The target is a GntR family transcriptional regulator from Vagococcus, or possibly one domain of it, with this sequence: MNLIIRNGPVPIYEQIYQQIKQQIMDGSLMPNQELPSIRALAKELNISVITIKKAYELLNNNDLTYSVPGKGNYVAEIDIAFQKKEVVQYIEEQLTELEQLAQTHDLSLQDIFTRRNQND

The site is mostly helical. It includes Gln18, Lys21 and Met25, a largely polar stretch from Asn60 to Tyr66, and a helical run from Ile80 to Glu97, where Val87 and Tyr90 lie among glutamates and glutamines.

The binder is a nanobody, numbered sequentially along its chain, and it starts as: EVQLVESGGGLVQPGGSLRLSCVGSGRLLRFFSTGWYRQAPGQEPEFLARINTRGRTKYADSVKGRFTISRDLAKSTVYLQMDYLKPEDTAVYYCNANFWLLGLDAWGQGTQVTVSS

Co-folded model of the target and the binder:
């Protein structure tokens, strides 16, 4: 697991969360794979245990990981097909709003998409 | 993106109850894992409760048994029922919605809860 922590406006726990999330999403971290212990990762990164714990809690609270008492934290089994279906439905809801906006101004969302593709 | 508006805060006596509401725009909340955080002056934000897109709930140990998160997706609303309130519960309460697959993370403006005799 490779983490790159940078100084800046993004909190360190958020950087850790986002990078672990990305590695779960792209398959670099496999389902049921054990994450480093909170203490081990804190030591490796020279970051407070509280900060690592915050990141691990955020992962767990979003069902990206699960905790086994006395053993550690593990990558969750994620139903990717279900998650992709939810993304499609979210986009469709947003498109419905855009269709209504276009119609209010006597425009066609379909024509707008066609014009965008031709400008490639 | 989803916009969040909290309401239901106010002044309450110790031992009292409040129900906070978080209304999400555009009937979009069903796609988001939604949770509640609080921040007292001079303190770090504290996680309280979260309900995921499948309806599973999680609670911080500090509020388990006193606070209950729930949702009504038809109203695009997530609730935090707070019972047996203590002066230590005094804080600004924030709603958060996260759709991690899209990297979407939204916060409300907060609602003040004050527990005082």
């Amino acid at each position: 697991m490779n983490l790159i922590i940078r100084n800046g406006p993004v909190p360190i726990y958020e950087q850790i969360y986002q990078q672990i999330k990305q590695q779960i999403m792209d398959g670099s971290l496999m389902p049921n794979q054990e994450l480093p212990s909170i203490r081990a990762l804190a030591k490796e990164l020279n970051i407070s245990v509280i900060t690592i714990k915050k990141a691990y809690e955020l992962l767990n609270n979003n069902d990206l990981t699960y905790s086994v008492p006395g053993k550690g934290n593990y990558v969750a089994e994620i139903d990717i097909a279900f998650q992709k279906k939810e993304v499609v439905q979210y986009i469709e809801e947003q498109l419905t709003e855009l269709e209504q906006l276009a119609q209010t101004h006597d425009l066609s969302l379909q024509d707008i998409f066609t014009r965008r593709n031709q400008n490639d | 993106e989803v916009q969040l508006v909290e309401s239901g805060g106010g002044l309450v006596q110790p031992g009292g109850s409040l129900r906070l509401s978080c209304v999400g725009s555009g009937r979009l909340l069903r796609f988001f894992s939604t949770g509640w955080y609080r921040q007292a002056p001079g303190q770090e934000p504290e996680f309280l409760a979260r309900i995921n897109t499948r309806g599973r709930t999680k609670y911080a140990d500090s509020v388990k048994g006193r606070f209950t998160i729930s949702r009504d997706l038809a109203k695009s609303t997530v609730y935090l029922q707070m019972d047996y309130l203590k002066p230590e519960d005094t804080a600004v309460y924030y709603c958060n919605a996260n759709f991690w697959l899209l990297g979407l993370d939204a916060w409300g403006q907060g609602t003040q809860v004050t527990v005082s005799s």

Its CDR1 lies against the target's Glu86 to Glu93, its CDR2 meets Asn60 to Asp63, and its CDR3 reaches from Lys21 to Tyr90. All structures and outcomes here are computed rather than measured, with each effect judged by comparing predicted interfaces. Each mutant is made from, and compared with, the best design so far, called the reference.

What happens with histidine in place of Arg50 and threonine in place of Lys58, both in CDR2? Predicted binding stays about the same, and the starting design remains the reference. His50 rests against the target's Asn61, as the arginine does. Thr58 gives up the lysine's hydrogen bonds to the target's Asn60 and its salt bridge with Asp63, and only grazes Asn61. The contacts do not explain why these losses cost so little.

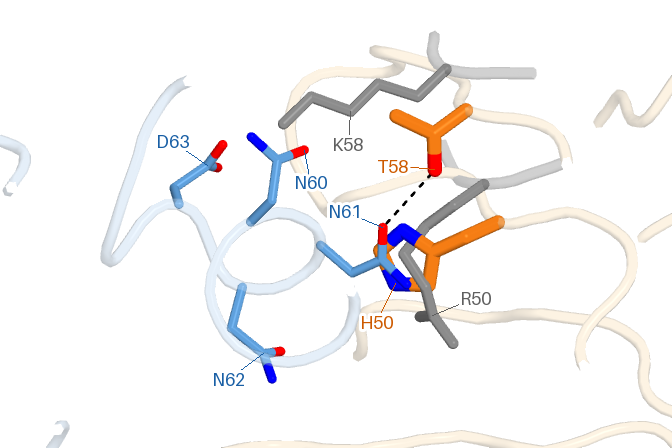
Thr58 and His50 near the target's Asn60 to Asp63, with old side chains gray, new ones orange and target residues blue. Throughout, dashed lines are the polar contacts of just the one model drawn; the text counts only contacts that most of the models share.

What about glutamate in place of Arg54 in CDR2 and aspartate in place of Gly103 in CDR3? This mutant is predicted to bind far better and becomes the reference. Gly103 hardly meets the target's Lys21, whereas Asp103 forms a salt bridge with it and a hydrogen bond to Gln18. Arg54 only brushes the target's Asp79 and Phe82, and Glu54 makes no lasting contact. The new charge pair is a plausible source of the gain, though the two changes are not tested separately.

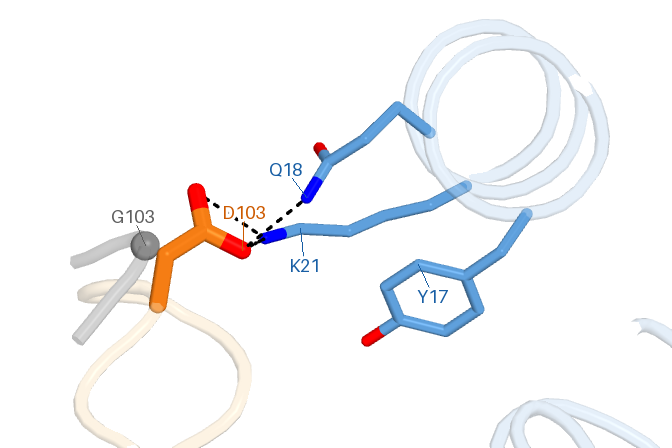
Aspartate in place of Gly103, beside the target's Tyr17, Gln18 and Lys21.

How does CDR3 fare with arginine in place of Asn98 and serine in place of Asp103? The mutant is predicted to bind far worse and is set aside. Ser103 still hydrogen-bonds to the target's Lys21, but the salt bridge and the bond to Gln18 are gone. Arg98, like the asparagine, only skims the target's Asn62. Losing the charge pair may be the cost, as may adding a long, charged side chain with no partner.

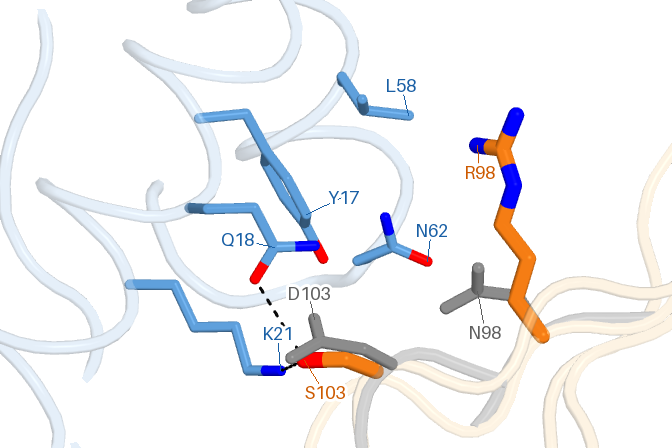
Ser103 and Arg98, with the target's Gln18, Lys21, Leu58 and Asn62.

What follows from glycine in place of Phe31, aspartate in place of Asn52, leucine in place of Arg56 and serine in place of Asn98, spread over all three CDRs? Binding is predicted to be far worse, and the reference stands. The mutant cannot be placed reliably, so only the old contacts offer clues. Phe31 lies against the target's Gln89 and Tyr90, while Asn52 and Arg56 both bond to its Asp63. Removing the ring probably hurts, as might facing that aspartate with another acid while taking away its positive partner.

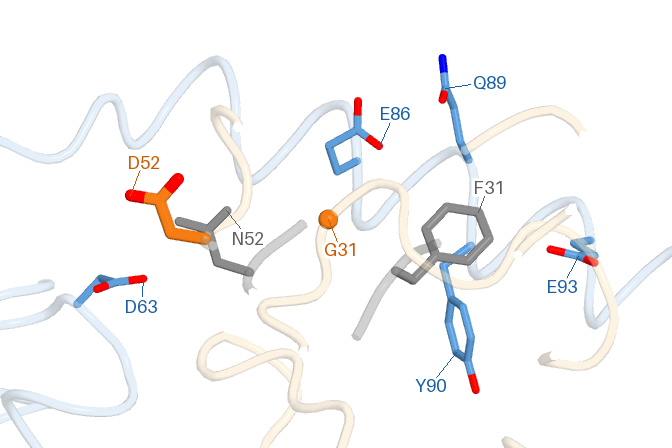
The sites of the Gly31 and Asp52 changes, with the target's Asp63, Gln89 and Tyr90.

And if CDR3 has aspartate in place of Asn98 and glycine in place of Asp103? This mutant is predicted to bind far worse, with no dependable position on the target, and is dropped. Glycine cannot supply the aspartate's bonds to the target's Gln18 and Lys21. Yet the starting design docks with Gly103, so the new charge at position 98, near the target's Asn62, may add to the damage.

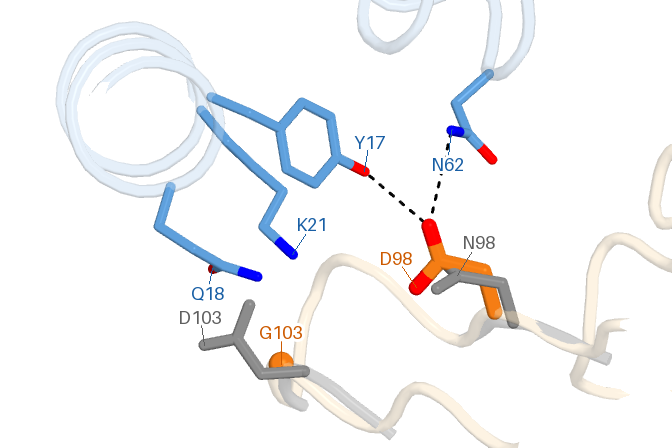
The sites of the Gly103 and Asp98 changes, with the target's Gln18, Lys21 and Asn62.

What is the effect of glutamine in place of Leu28 in CDR1 and isoleucine in place of Phe99 in CDR3? The mutant is predicted to bind better, and both changes carry forward. Where Leu28 presses on the target's Tyr90, Glu93 and Gln94, Gln28 hydrogen-bonds to Glu93, and an amide may suit that polar surface. Ile99 keeps only Tyr90 of the phenylalanine's partners, losing Glu86 and Val87. Nearby, the binder's Phe31 and Leu101 gain packing while its Arg30 loses polar bonds, so the benefit may come from a broader resettling.

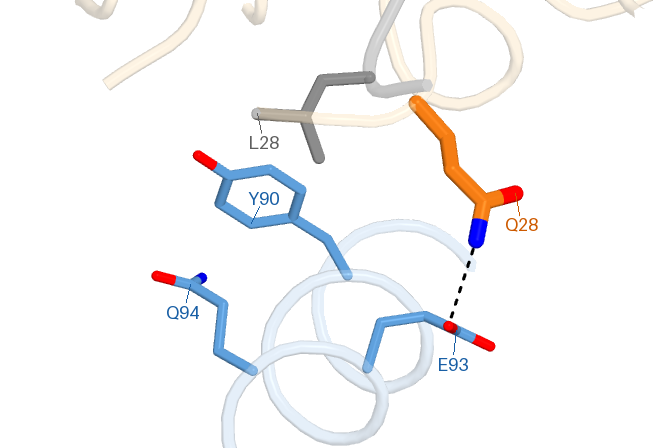
Glutamine in place of Leu28, with the target's Tyr90, Glu93 and Gln94.

What comes of isoleucine in place of both Thr53 in CDR2 and Leu102 in CDR3? Predicted binding is better, making this the new reference. Thr53 scarcely reaches the target's Glu86, but Ile53 nestles against both Glu86 and Phe82. Ile102 covers the target's Val87 and Tyr90 just as leucine does. The clearer difference is thus at position 53, where a larger nonpolar side chain seems to suit the aromatic neighbor, although either change could contribute.

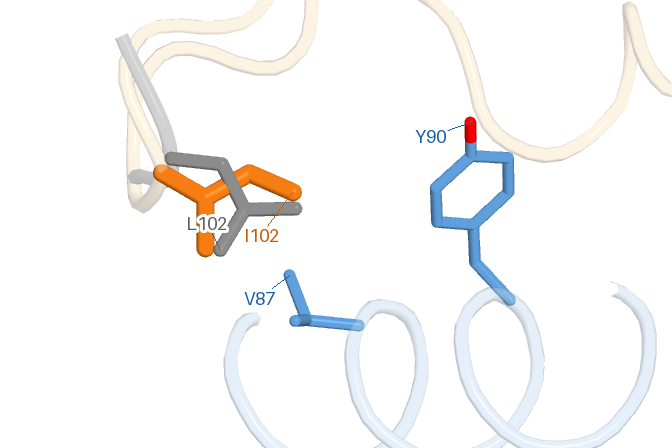
Isoleucine in place of Leu102, with the target's Val87 and Tyr90.

What if CDR2 takes threonine in place of Ile53 and lysine in place of Arg56, while CDR3 takes arginine in place of Ile99 and leucine in place of Ile102? The result is predicted to bind far worse and is not kept. Thr53 trades its packing for a hydrogen bond to the target's Glu86, and Arg99 leaves the target's Tyr90 to bond with Gln83. Leu102 loses the target's Val87, and position 56 has no stable contact in either design. The new hydrogen bonds apparently do not repay the lost nonpolar contact.

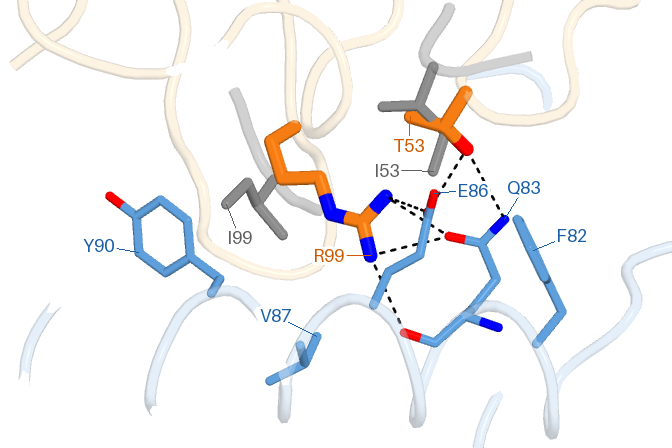
Thr53 and Arg99, with the target's Phe82, Gln83, Glu86 and Tyr90.

How about tyrosine in place of Phe32 in CDR1 and arginine in place of Ile53 in CDR2? This mutant is predicted to bind worse, so the reference holds. Either ring at position 32 sits against the target's Tyr90. Arg53 still touches the target's Glu86, without forming a salt bridge, but both it and the neighboring Glu54 lose contact with the target's Phe82. Uncovering that ring is a likely cost.

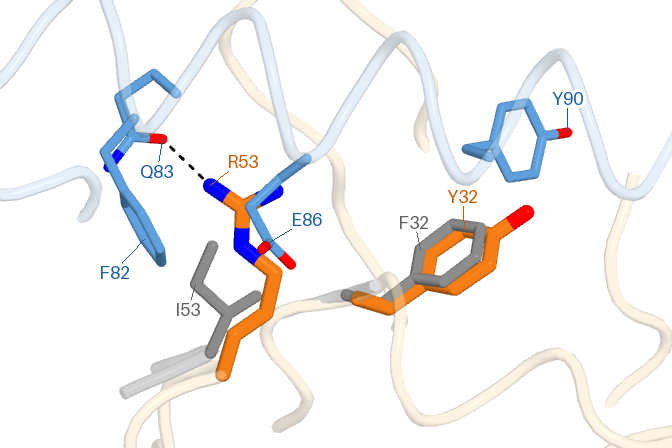
Arg53 and Tyr32, with the target's Phe82, Glu86 and Tyr90.

How does the binder respond to threonine in place of Ile53 and arginine in place of Glu54 in CDR2, with arginine in place of Ile99 and phenylalanine in place of Leu101 in CDR3? It is predicted to bind far worse, and the changes are discarded. Both CDR2 positions let go of the target's Phe82. Arg99 gains a salt bridge with the target's Glu86 but gives up Tyr90. Phe101 keeps the leucine's packing partners, yet loses its backbone hydrogen bond to the target's Lys21. Again, added polar bonds seem a poor exchange for contact with the two aromatic rings.

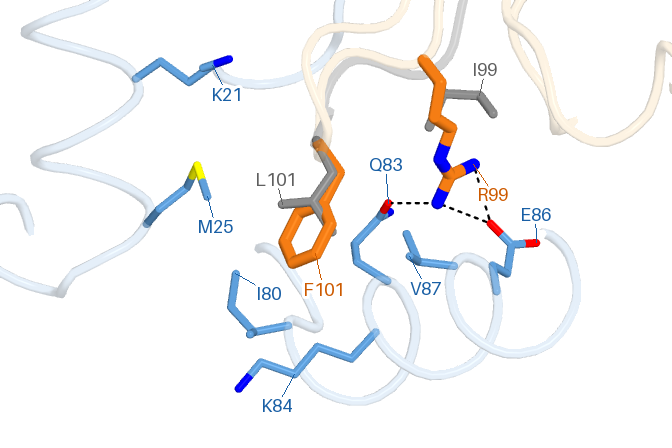
Phe101 and Arg99, with the target's Lys21, Met25, Gln83, Glu86 and Val87.

What of glutamate in place of Lys58 in CDR2, with threonine in place of Leu101, leucine in place of Ile102 and arginine in place of Leu104 in CDR3? Predicted binding is far worse, no trustworthy complex emerges, and the reference stays. The original CDR3 residues form a hydrophobic surface over the target's Met25, Val87 and Tyr90, which threonine and arginine would probably disrupt. Glu58 would also put a negative charge near the target's Asp63.

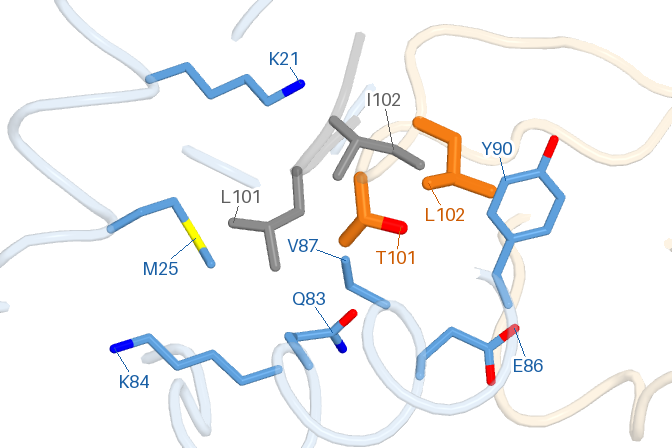
The sites of the Thr101 and Leu102 changes, with the target's Met25, Val87 and Tyr90.

What happens across the CDRs with glutamate in place of Gln28, valine in place of Phe31, serine in place of Lys58 and tryptophan in place of Asp103? The mutant is predicted to bind far worse and is left behind. Its placement is uncertain, but it necessarily lacks the salt bridges from Lys58 and Asp103 to the target's Asp63 and Lys21. Valine also offers the target's Tyr90 less surface, and Glu28 may be repelled by the target's Glu93 and Glu97. No single change can be blamed.

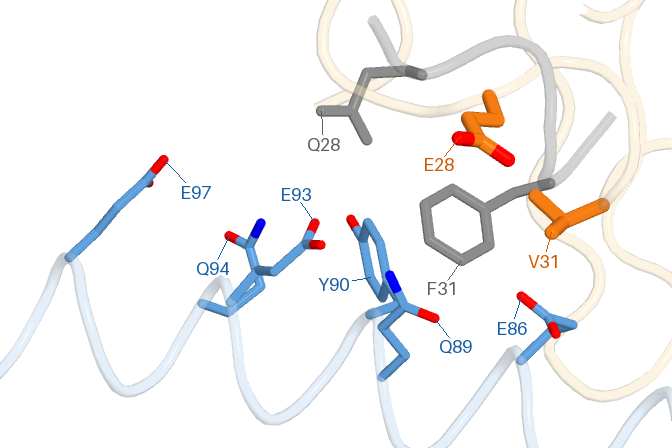
The sites of the Val31 and Glu28 changes, with the target's Tyr90, Glu93, Gln94 and Glu97.

What about phenylalanine in place of Leu29 and tyrosine in place of Phe32 in CDR1, with leucine in place of Asn98 and threonine in place of Asp105 in CDR3? This combination is predicted to bind better and becomes the reference. Leu98 lies against the target's Asn62, replacing a hydrogen bond, and the binder's Phe47 and Arg50 gain packing on the target's Asn61 and Asn62. Tyr32 eases away from the target's Tyr90, while positions 29 and 105 have no consistent contact before or after. A closer fit around Asn62 may explain the gain, though effects on loop shape are also possible.

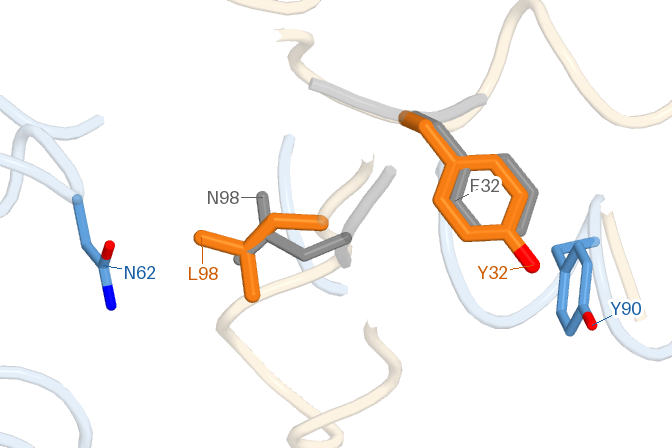
Leu98 and Tyr32, with the target's Asn62 and Tyr90.

How does CDR2 fare with isoleucine in place of Glu54 and tyrosine in place of Lys58? The mutant is predicted to bind far worse, finds no convincing fit and is not adopted. In the reference, Glu54 leans on the target's Phe82, and Lys58 bonds to its Asn60, Asp63 and the Thr65 backbone. Since threonine at position 58 is tolerated in an earlier mutant, losing lysine may not be the whole story. Tyrosine's bulk or the change at position 54 could matter too.

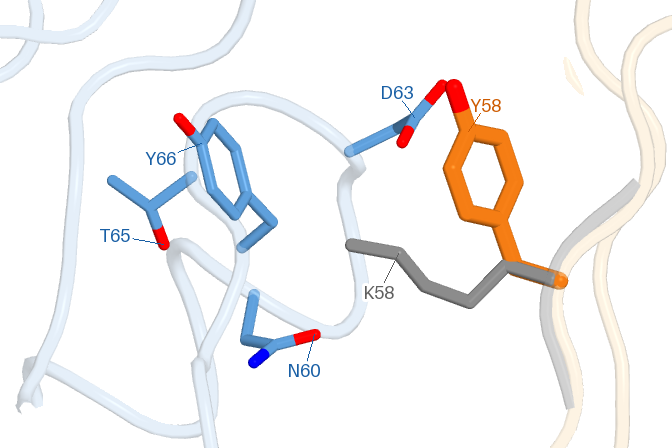
Tyrosine in place of Lys58, laid onto the reference's pose, with the target's Asn60, Asp63, Thr65 and Tyr66.

And with threonine in place of Gln28 in CDR1 and serine in place of Arg50 in CDR2? Binding is predicted to be worse, leaving the reference unchanged. Thr28 touches the target's Tyr90, as Gln28 now does. Ser50, however, loses the arginine's hydrogen bond to the backbone of the target's Asn61 and its contact with Asn62, presumably for lack of reach. The salt bridge from the binder's Arg30 to the target's Glu93 also disappears.

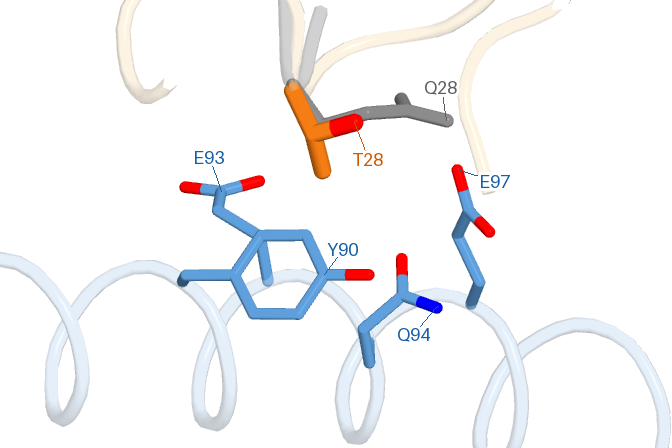
Threonine in place of Gln28, with the target's Tyr90, Glu93, Gln94 and Glu97.

What results from tryptophan in place of Arg30 and alanine in place of Phe31 in CDR1, with glutamate in place of Leu101 and arginine in place of Leu104 in CDR3? This mutant is predicted to bind far worse, has no reliable docking and is set aside. The changes remove Arg30's salt bridge and the ring that spans the target's Glu86 to Glu93. They also put charges where leucines meet the target's Met25, Val87 and Tyr90, probably a poor match because burying a charge means stripping away its water.

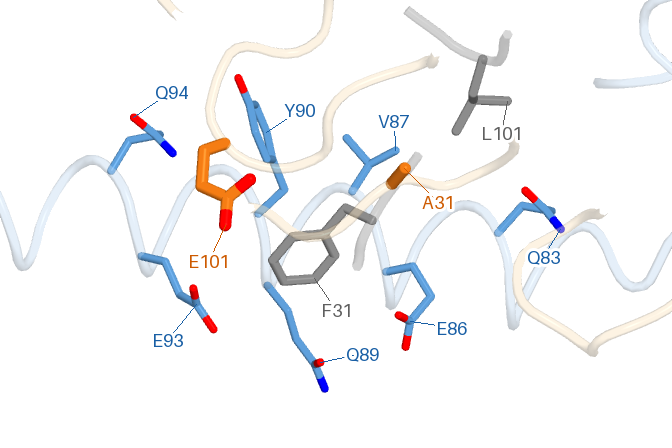
Glu101 and Ala31, laid onto the reference's pose, with the target's Gln83, Val87, Tyr90 and Glu93.

The best design overall carries Gln28, Phe29, Tyr32, Ile53, Glu54, Leu98, Ile99, Ile102, Asp103 and Thr105. It is predicted to bind far better than the start, with a confidently modelled interface. Its sequence is: EVQLVESGGGLVQPGGSLRLSCVGSGRQFRFYSTGWYRQAPGQEPEFLARINIEGRTKYADSVKGRFTISRDLAKSTVYLQMDYLKPEDTAVYYCNALIWLIDLTAWGQGTQVTVSS

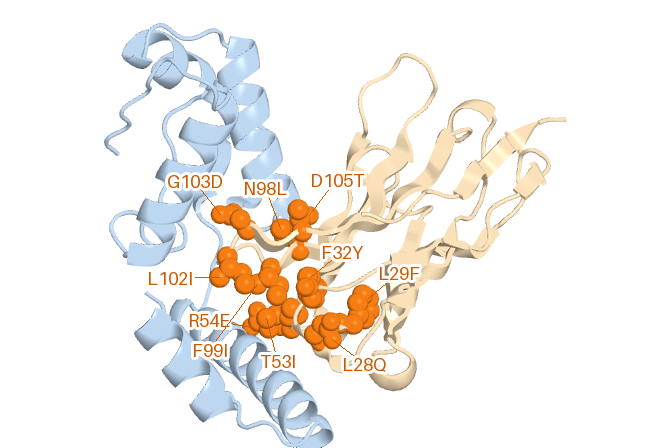
The final complex, with the target pale blue, the binder pale orange and side chains that differ from the start as orange spheres.

So what does this target want? The predictions favor a hydrophobic center, with the binder's Phe31, Ile99, Ile102 and Leu104 around the target's Tyr90, its Trp100 and Leu101 on the target's Met25, and its Ile53 on the target's Phe82. Around that center they favor matched polar partners: an acid at binder position 103 for the target's Lys21 and Gln18, and hydrogen-bond donors at positions 50, 52, 56 and 58 for the stretch from Asn60 to Thr65. An uncharged residue such as leucine appears to suit position 98.

Designs predicted to bind worse include those that shrink Phe31, put charges at binder positions 53, 98, 99, 101 or 104, or bring acids near the target's Asp63. Because these changes all come in combinations, each preference is an inference, but together they favor preserving nonpolar packing and adding polar bonds around it.